# Notebook: a minibinder against a Cytophagales response regulatory domain

An arginine directly after three consecutive aspartates gave this target site its character: a long, positively charged side chain on a helix, close to a patch of greasy residues. The target was a response regulatory domain-containing protein from Cytophagales. Domains of this family commonly act as phosphorylation-controlled switches in bacterial signaling.

Target sequence: MKNSKNHYQNIFLIDDDRLFIVKYHKIFTNLVQYVNIEFSMSAATALVKLEDLHTKSRFPELITLDWNLRMGGGELFLEKFEQQFAHLYPNTKVLVISGMAREIAAAKQADYPFVIDVLPKPVSMKELSQIL

Starting binder, 80 residues: SFIRLLLKAESLEEFEAAFERLFERAEAKADKKPGSVRFLLILERYLQRVFESGEGSFKEVSRRFRRAFEAVYEDFEESQ

Co-folded model of the target and the binder:
Amino acid sequence: MKNSKNHYQNIFLIDDDRLFIVKYHKIFTNLVQYVNIEFSMSAATALVKLEDLHTKSRFPELITLDWNLRMGGGELFLEKFEQQFAHLYPNTKVLVISGMAREIAAAKQADYPFVIDVLPKPVSMKELSQIL
Amino acid sequence: SFIRLLLKAESLEEFEAAFERLFERAEAKADKKPGSVRFLLILERYLQRVFESGEGSFKEVSRRFRRAFEAVYEDFEESQ
């Protein structure tokens, strides 16, 4: 059923593999008219960029997060996002994408209410369209 | 030296290989050195400009960005 009230103006991609950043950027620009897409390749840079977007009133409605960021960055991001932003942006959704250890990532979903789904990598355009 | 390889890259493939190694090294220091996070932010901005320009303009984007990137990297090294 179509939901005309769901709008995405700002999407944020977190993945340490630039080929997936390019792929998801292309998919989202095909699916969402006039979307602004930012990205980061680490939890540390993502948190700094999100703070900047917060100060500019351009915080994303959707964040895609690669669970398998180097040095445990996937869970680190979720912990820091919960501490710093989740209470300010209850409508921001996080989609976790996992190439490995997806069962572990899925088990963590219950700890983070803003995580709307955990999908296997690679994620298709059809799957992303269903999230929007 | 990965910065030298990055600045001398003549193809997207060479650029990507050097970029990935340089990014990983800076990322390993990010939790201990605030300057490393700033450096990562600069690398990500460059990559975003490459994405926005498309594949056919790699040499043009690379040339324009090389001098600015080199200057930022040298400042970062001196601050360590």

Nothing here was made or assayed in a laboratory; the structures and the binding effects are all computed.

The arginine is target R18. In the starting model, binder helices 2 and 3 covered the site. On helix 2, E16 formed a salt bridge with R18, while E24 and E27 did the same with R70, in a target loop. On helix 3, E44 bridged to K49, and L40, L41, L47 and F51 supplied greasy surface. Each variant below was compared with the baseline, meaning the best design at that point.

## 1. E16N + V37K + Q48N

Record for E16N + V37K + Q48N. Predicted outcome: large loss of affinity. The baseline stayed as the starting design. There, E16 held R18 through charge and contact, V37 made marginal contact with target A44, T45 and V48, and Q48 lay against F39 on a target strand. The variant had no dependable modeled placement, so its new contacts could not be read. Losing the negative charge opposite R18 may have contributed, but three replacements came together and none could be singled out.

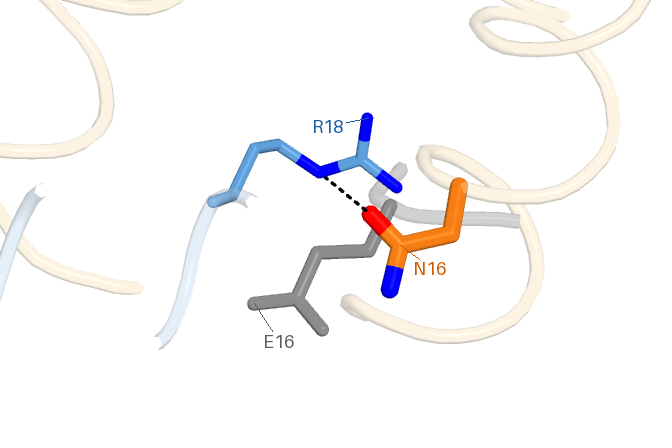
Close-up of E16N beside target R18, with the old side chain in gray, the new one in orange and the target's residues in blue. Here and below, any dashes link polar atoms that lie close in one sampled model; the text counts only contacts that most of the models share.

## 2. E44Y

The E44Y substitution was predicted to reduce affinity for the target greatly, and the baseline was kept. On helix 3, E44 had hydrogen-bonded to target S40, T45 and the backbone of M41, and had formed a salt bridge with K49. The model gave no trustworthy position for Y44. A likely reason is that tyrosine, bulky and uncharged, could not replace glutamate's charge pairing with K49.

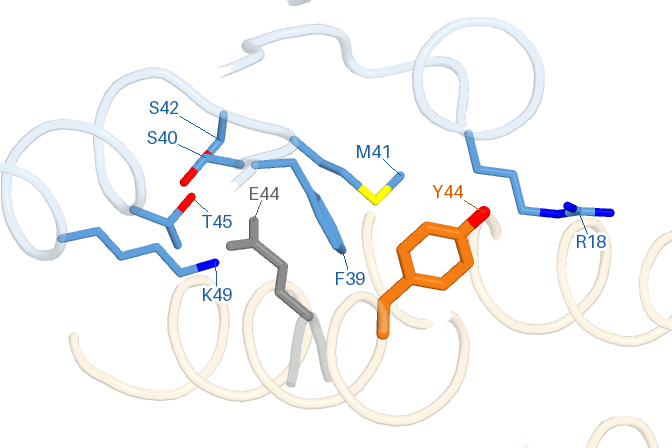
Close-up of E44Y laid onto the earlier design's pose, with target residues R18, F39, S40, M41, S42, T45 and K49.

## 3. L41R

Once L41R was in the sequence, predicted affinity was much lower; the baseline did not change. L41, on helix 3, had rested against T45, V48 and K49 on a target helix. No reliable arrangement emerged for R41. Arginine probably suited this spot poorly because it put a positive charge near K49, which is also positive, in place of a greasy side chain.

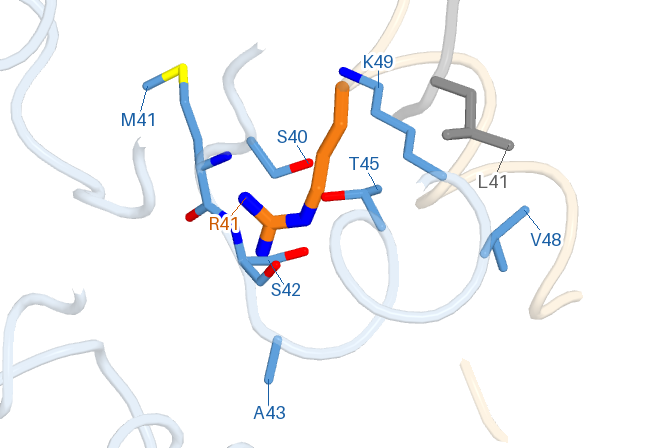
Close-up of L41R laid onto the earlier design's pose, with target residues S40, M41, S42, A43, T45, V48 and K49.

## 4. E16K + E27Y + E44V

When E16K + E27Y + E44V was modeled, the complex with the target was strongly destabilized, by prediction. The starting design remained the baseline. All three glutamates had made salt bridges: E16 with R18, E27 with R70 and E44 with K49. E27 had also touched S42. The variant's pose was too uncertain to show what replaced them. The shared loss of negative charge against a basic site is a plausible cause, though the share of each replacement is unknown.

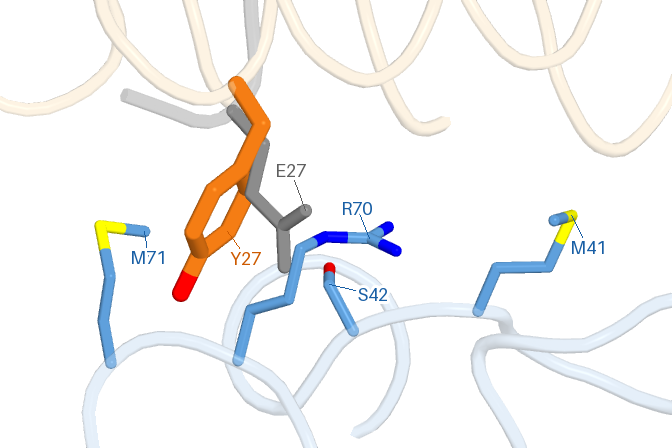
Close-up of E27Y laid onto the earlier design's pose, with target residues M41, S42, R70 and M71.

## 5. L47F

Here is the call for L47F: predicted binding was up, by a large margin. This variant became the new baseline. On helix 3, L47 had touched R18 and F39; F47 kept both and added M41, in the loop after the strand. Nearby, F19 gained contact with R18, and E20 gained salt bridges with R18 and R70. The larger aromatic ring probably filled more of the space between the arginine and the greasy residues.

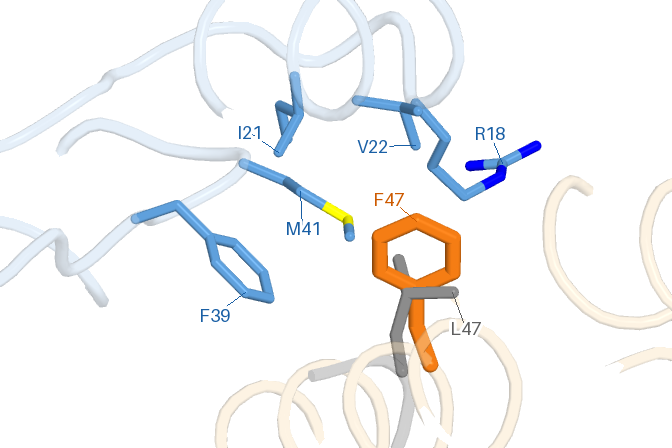
Close-up of L47F, with target residues R18, I21, V22, F39 and M41.

## 6. E27I + E44D + F47L

Record for E27I + E44D + F47L. Predicted outcome: large loss of affinity. The L47F design stayed the baseline. In it, E27 bridged to R70, E44 held K49 and the S40–T45 stretch, and F47 covered R18, F39 and M41. The modeled variant offered no firm contacts to compare. Aspartate keeps glutamate's charge but is shorter, and leucine is smaller than phenylalanine, so reduced reach is one possible reason. The replacements were not separated.

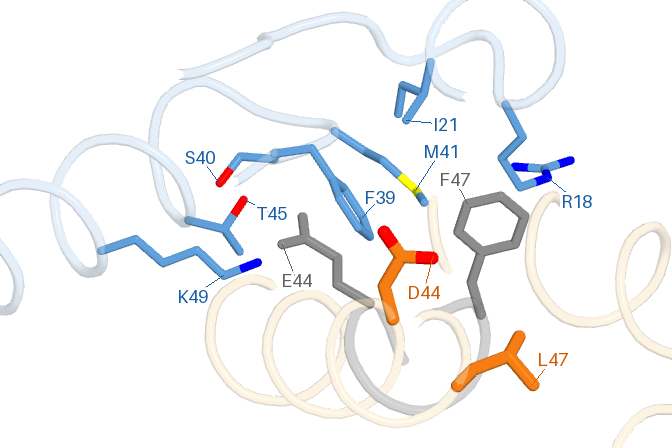
Close-up of E44D and F47L laid onto the earlier design's pose, with target residues R18, I21, F39, S40, M41, T45 and K49.

## 7. E27V + V37K + E55L

The E27V + V37K + E55L substitution was predicted to enhance affinity for the target, and it was carried forward as the baseline. V27 kept contact with R70 but gave up the salt bridge and the contact with S42. K37 settled against V48, where V37 had made only slight contact. Position 55, in a binder loop, had no steady target contact before or after. F23 gained D16 and R70 but lost S42, while E16 and E24 lost packing against R18 and R70 respectively. This mixed exchange did not explain the gain or show which replacement mattered.

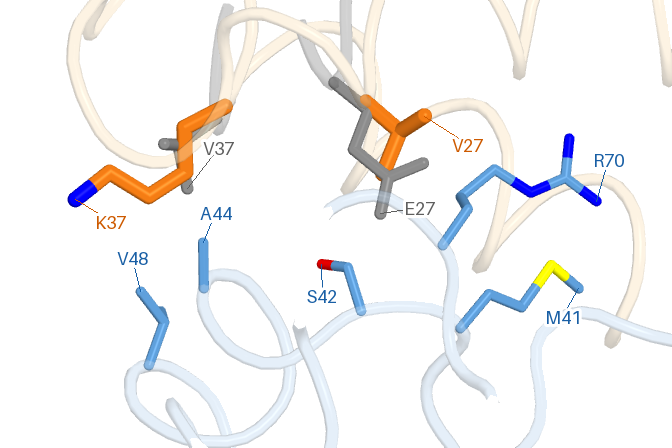
Close-up of E27V and V37K, with target residues M41, S42, A44, V48 and R70.

## 8. E20D + F23V + A30V

Once E20D + F23V + A30V was in the sequence, predicted affinity was higher, and this variant became the baseline. All three positions lie on helix 2. D20 kept the salt bridge with R18 and added contact with it, but lost the one with R70. V23 retained only M41 from F23's contacts with D16, M41 and R70. V30 touched S42 and A44, where A30 had grazed A44. E16 regained contact with R18, and F47 exchanged M41 for V22. Valine's extra greasy surface at position 30 may have helped, but the credit cannot be divided.

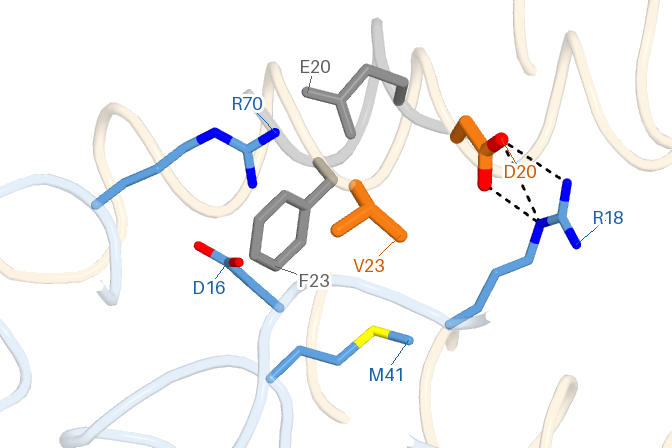
Close-up of F23V and E20D, with target residues D16, R18, M41 and R70.

## 9. E16N + F19H + A71R

When E16N + F19H + A71R was modeled, the complex with the target was strongly destabilized, by prediction. The baseline was unchanged. N16 still touched and hydrogen-bonded to R18, but the salt bridge was gone. H19 hydrogen-bonded to R18 and lost F19's contact with M41. Position 71, on helix 4, had no steady target contact either way. The whole pose shifted, and D20, V23 and L41 lost contacts with R18, M41 and T45 respectively. Weaker charge pairing and less greasy surface could both have contributed.

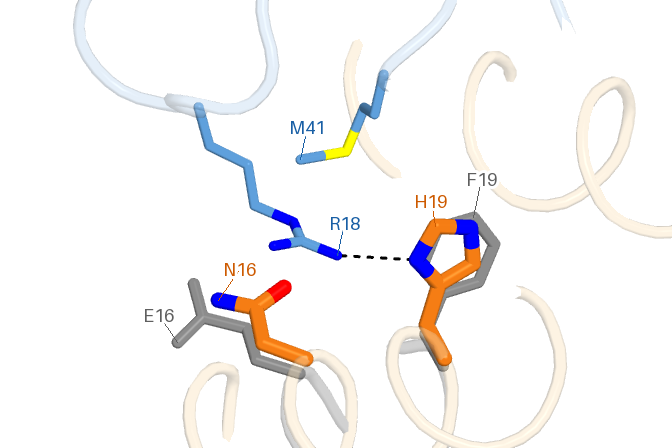
Close-up of F19H and E16N, with the old binder laid onto the new pose and target residues R18 and M41.

## 10. E44S

Here is the call for E44S: predicted binding was down, by a large margin. The variant was set aside. E44 had touched F39, S40, M41 and T45, hydrogen-bonded to T45 and the backbone of M41, and bridged to K49. S44 kept only faint contact with T45 and K49. The pose moved, and E16, F19 and D20 all lost packing against R18. Serine was probably too small, and it lacked the charge to hold K49.

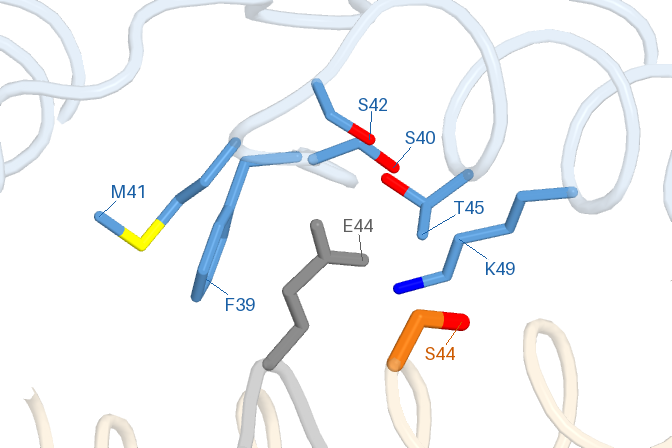
Close-up of E44S, with target residues F39, S40, M41, S42, T45 and K49.

## 11. F51I

Record for F51I. Predicted outcome: gain of affinity. This replacement joined the baseline. On helix 3, I51 touched the same two target helix residues as F51 had, V22 and H25. The only other listed change was that E44 lost packing against M41. Isoleucine kept the position greasy while giving up the aromatic ring, but the contacts themselves did not explain the improvement.

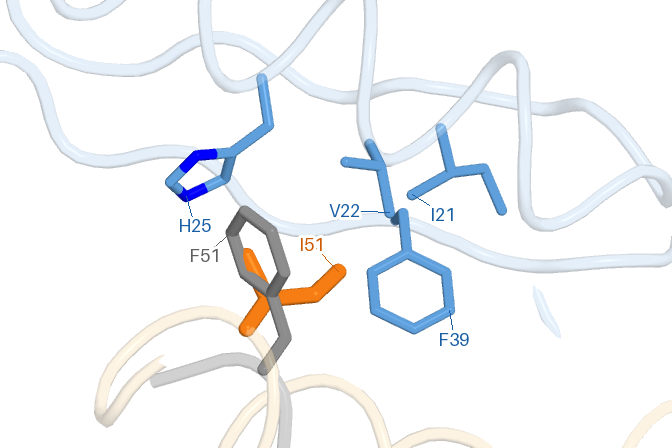
Close-up of F51I, with target residues I21, V22, H25 and F39.

## 12. E44N

The E44N substitution was predicted to reduce affinity for the target greatly, so the baseline held. N44 still touched S40 and T45, and it hydrogen-bonded to S40 and the backbone of F39. It lost the salt bridge with K49 and the hydrogen bonds to T45 and the M41 backbone. The pose shifted, and F19 and D20 lost packing against R18. Asparagine is polar but neutral, so its new hydrogen bonds probably did not make up for the missing charge.

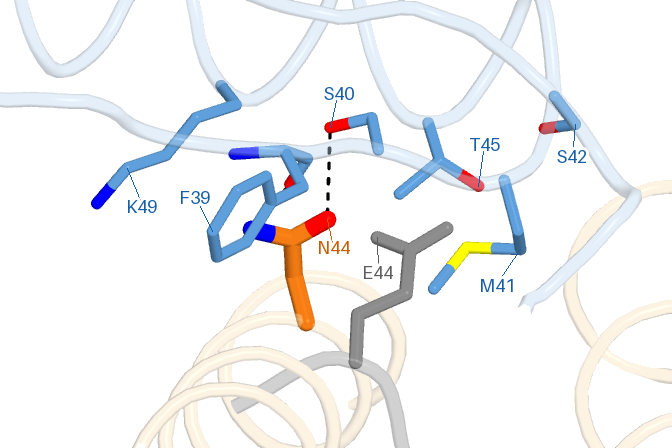
Close-up of E44N, with target residues F39, S40, M41, S42, T45 and K49.

## 13. F19I + R45Q + I51F

Once F19I + R45Q + I51F was in the sequence, predicted affinity was much lower, and the baseline was retained. I19 kept only a trace of contact with R18 and lost M41. Q45 lost R45's slight contact with K49. F51 touched I21, V22 and F39 but no longer H25. The wider reach at position 51 did not rescue the variant. The weakened contact at position 19 may have mattered, but the trio left that unproven.

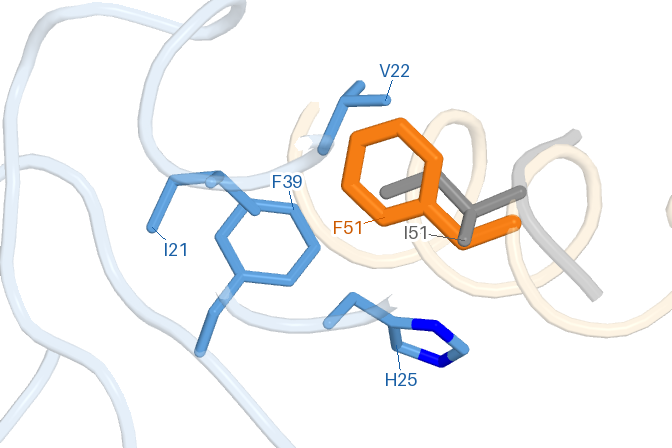
Close-up of I51F, with target residues I21, V22, H25 and F39.

## 14. F19H + D31S + I51T

When F19H + D31S + I51T was modeled, the complex with the target was strongly destabilized, by prediction. The baseline stayed put. F19 had covered R18 and M41, D31 had brushed A44 and L76, and I51 had touched V22 and H25. The new side chains could not be placed with confidence. Two greasy residues had become more polar, a plausible but unisolated reason for the loss.

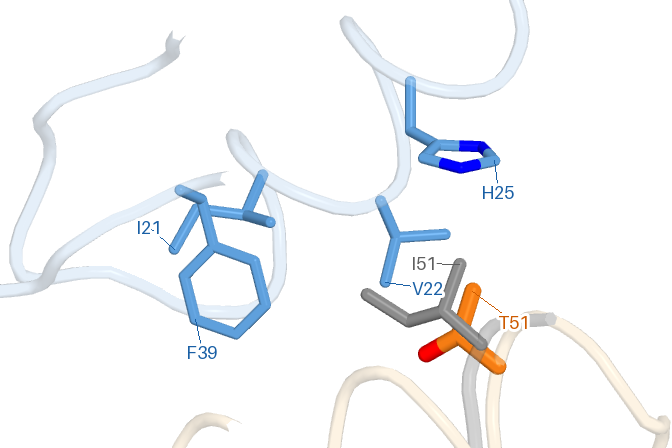
Close-up of I51T laid onto the earlier design's pose, with target residues I21, V22, H25 and F39.

## 15. E16T + F19Q + Q48W

Here is the call for E16T + F19Q + Q48W: predicted binding was down, by a large margin. The variant was not adopted. T16 touched R18 without a salt bridge, and Q19 kept R18 but lost M41. W48 retained Q48's hydrogen bond to the I37 backbone and its contact with F39, while adding I21, H25 and I37. More contact at position 48 therefore did not bring a predicted gain. The lost charge at position 16 may have outweighed it, though the replacements were not separated.

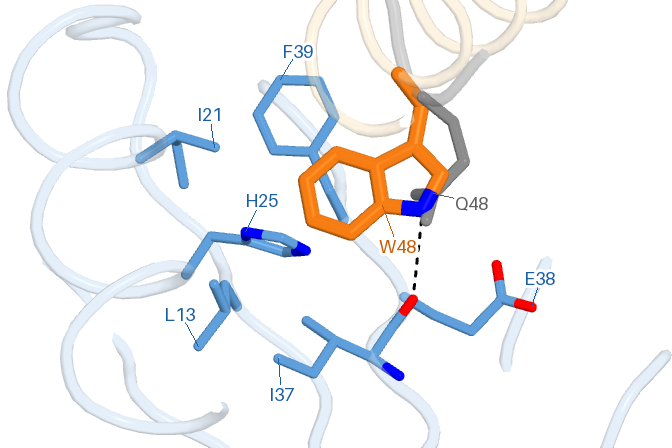
Close-up of Q48W, with target residues L13, I21, H25, I37, E38 and F39.

## 16. A28S

Record for A28S. Predicted outcome: essentially no change in affinity. The baseline stayed. On helix 2, A28 had no steady target contact, and S28 only grazed M71. A small side chain replaced another small one at the edge of the interface, which fits the flat result.

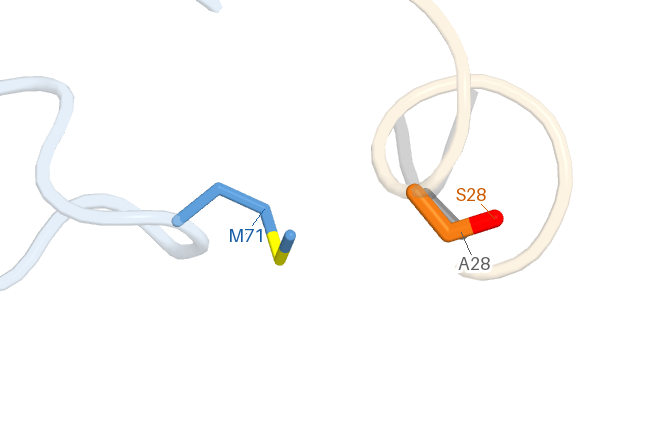
Close-up of A28S, with target residue M71.

## 17. Q48I

The Q48I substitution was predicted to reduce affinity for the target greatly, leaving the baseline in place. Q48 had touched F39 and hydrogen-bonded to the backbone of I37. I48 kept the first contact and lost the second. Isoleucine's side chain cannot hydrogen-bond, so that loss is the likeliest reason.

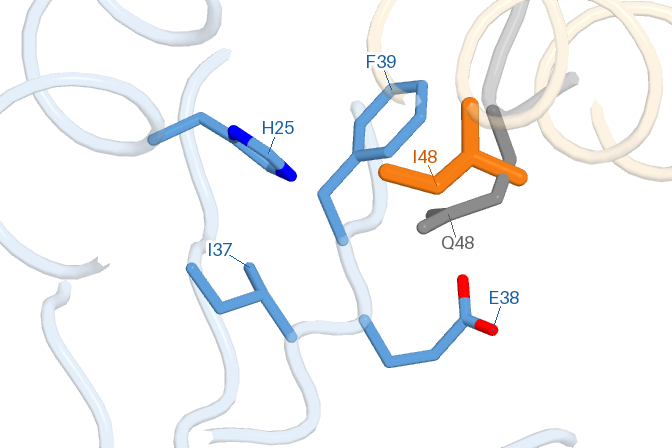
Close-up of Q48I, with target residues H25, I37, E38 and F39.

## 18. E16N

Once E16N was in the sequence, predicted affinity was much lower, and the baseline remained. This time the replacement stood alone. N16 still touched R18 and hydrogen-bonded to it, but the salt bridge was lost. The negative charge itself was therefore probably important here.

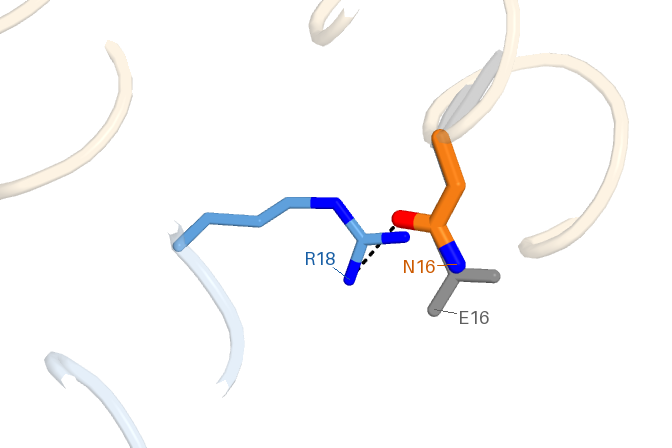
Close-up of E16N, with target residue R18.

## 19. D31E

When D31E was modeled, the complex with the target was essentially unaffected, by prediction. The baseline was kept. D31, on helix 2, had lightly met A44 and L76. E31 touched L76 more fully and hydrogen-bonded to the backbone of A44. The added contacts gave no clear predicted benefit, and the model did not show why.

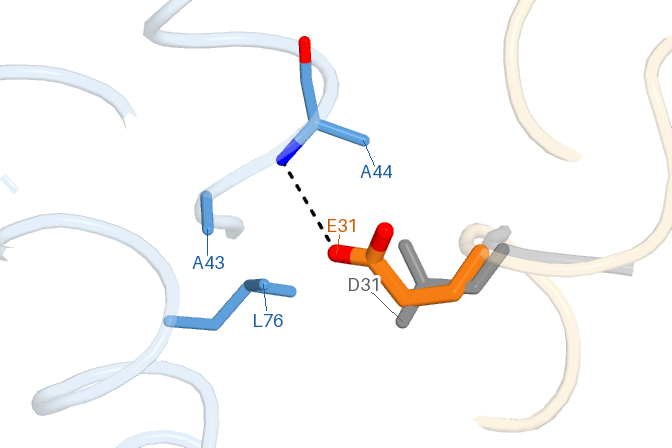
Close-up of D31E, with target residues A43, A44 and L76.

## The best design and what this target wants

The overall best was the F51I design from variant 11, which also carried L47F, E27V, V37K, E55L, E20D, F23V and A30V. Its predicted affinity was far above that of the starting binder, and its modeled interface was confident.

Final sequence: SFIRLLLKAESLEEFEAAFDRLVERAVAKVDKKPGSKRFLLILERYFQRVIESGLGSFKEVSRRFRRAFEAVYEDFEESQ

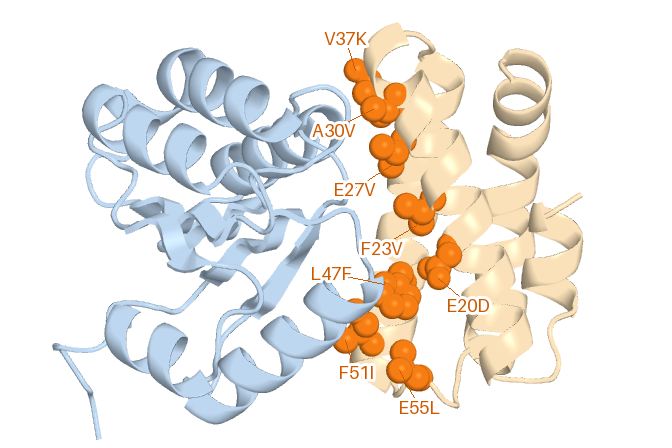
The whole final complex, with the target in pale blue, the binder in pale orange and the side chains that differ from the start shown as orange spheres.

The predictions favor acidic side chains opposite the target's basic residues. Position 16 wants glutamate facing R18: asparagine alone cost a great deal despite keeping a hydrogen bond. Position 44 wants glutamate, which reaches K49, T45 and the M41 backbone together. Tyrosine, serine and asparagine each failed there alone, while valine and aspartate appeared only in losing combinations. D20 and E24 also pair with R18 and R70 in the final model, but no variant isolated them. The salt bridge from position 27 seems dispensable, since valine there was part of a gain.

Between these charges, the predictions favor well-fitted greasy contacts. Phenylalanine at position 47, against R18, V22 and F39, has the clearest support. Leucine at position 41 should not become arginine. Isoleucine at position 51 did better than phenylalanine when changed alone, while threonine there lost only in company. Phenylalanine at position 19 looks worth keeping, although its replacements by histidine, isoleucine and glutamine were never tried alone.

Position 48 wants glutamine, which pairs with the I37 backbone and touches F39; isoleucine alone lost heavily, and the tryptophan result was confounded. Positions 28 and 31 tolerated small changes without clear benefit. Above all, the predictions advise against giving up the charges at positions 16 and 44, and against assuming that more contacts mean tighter binding.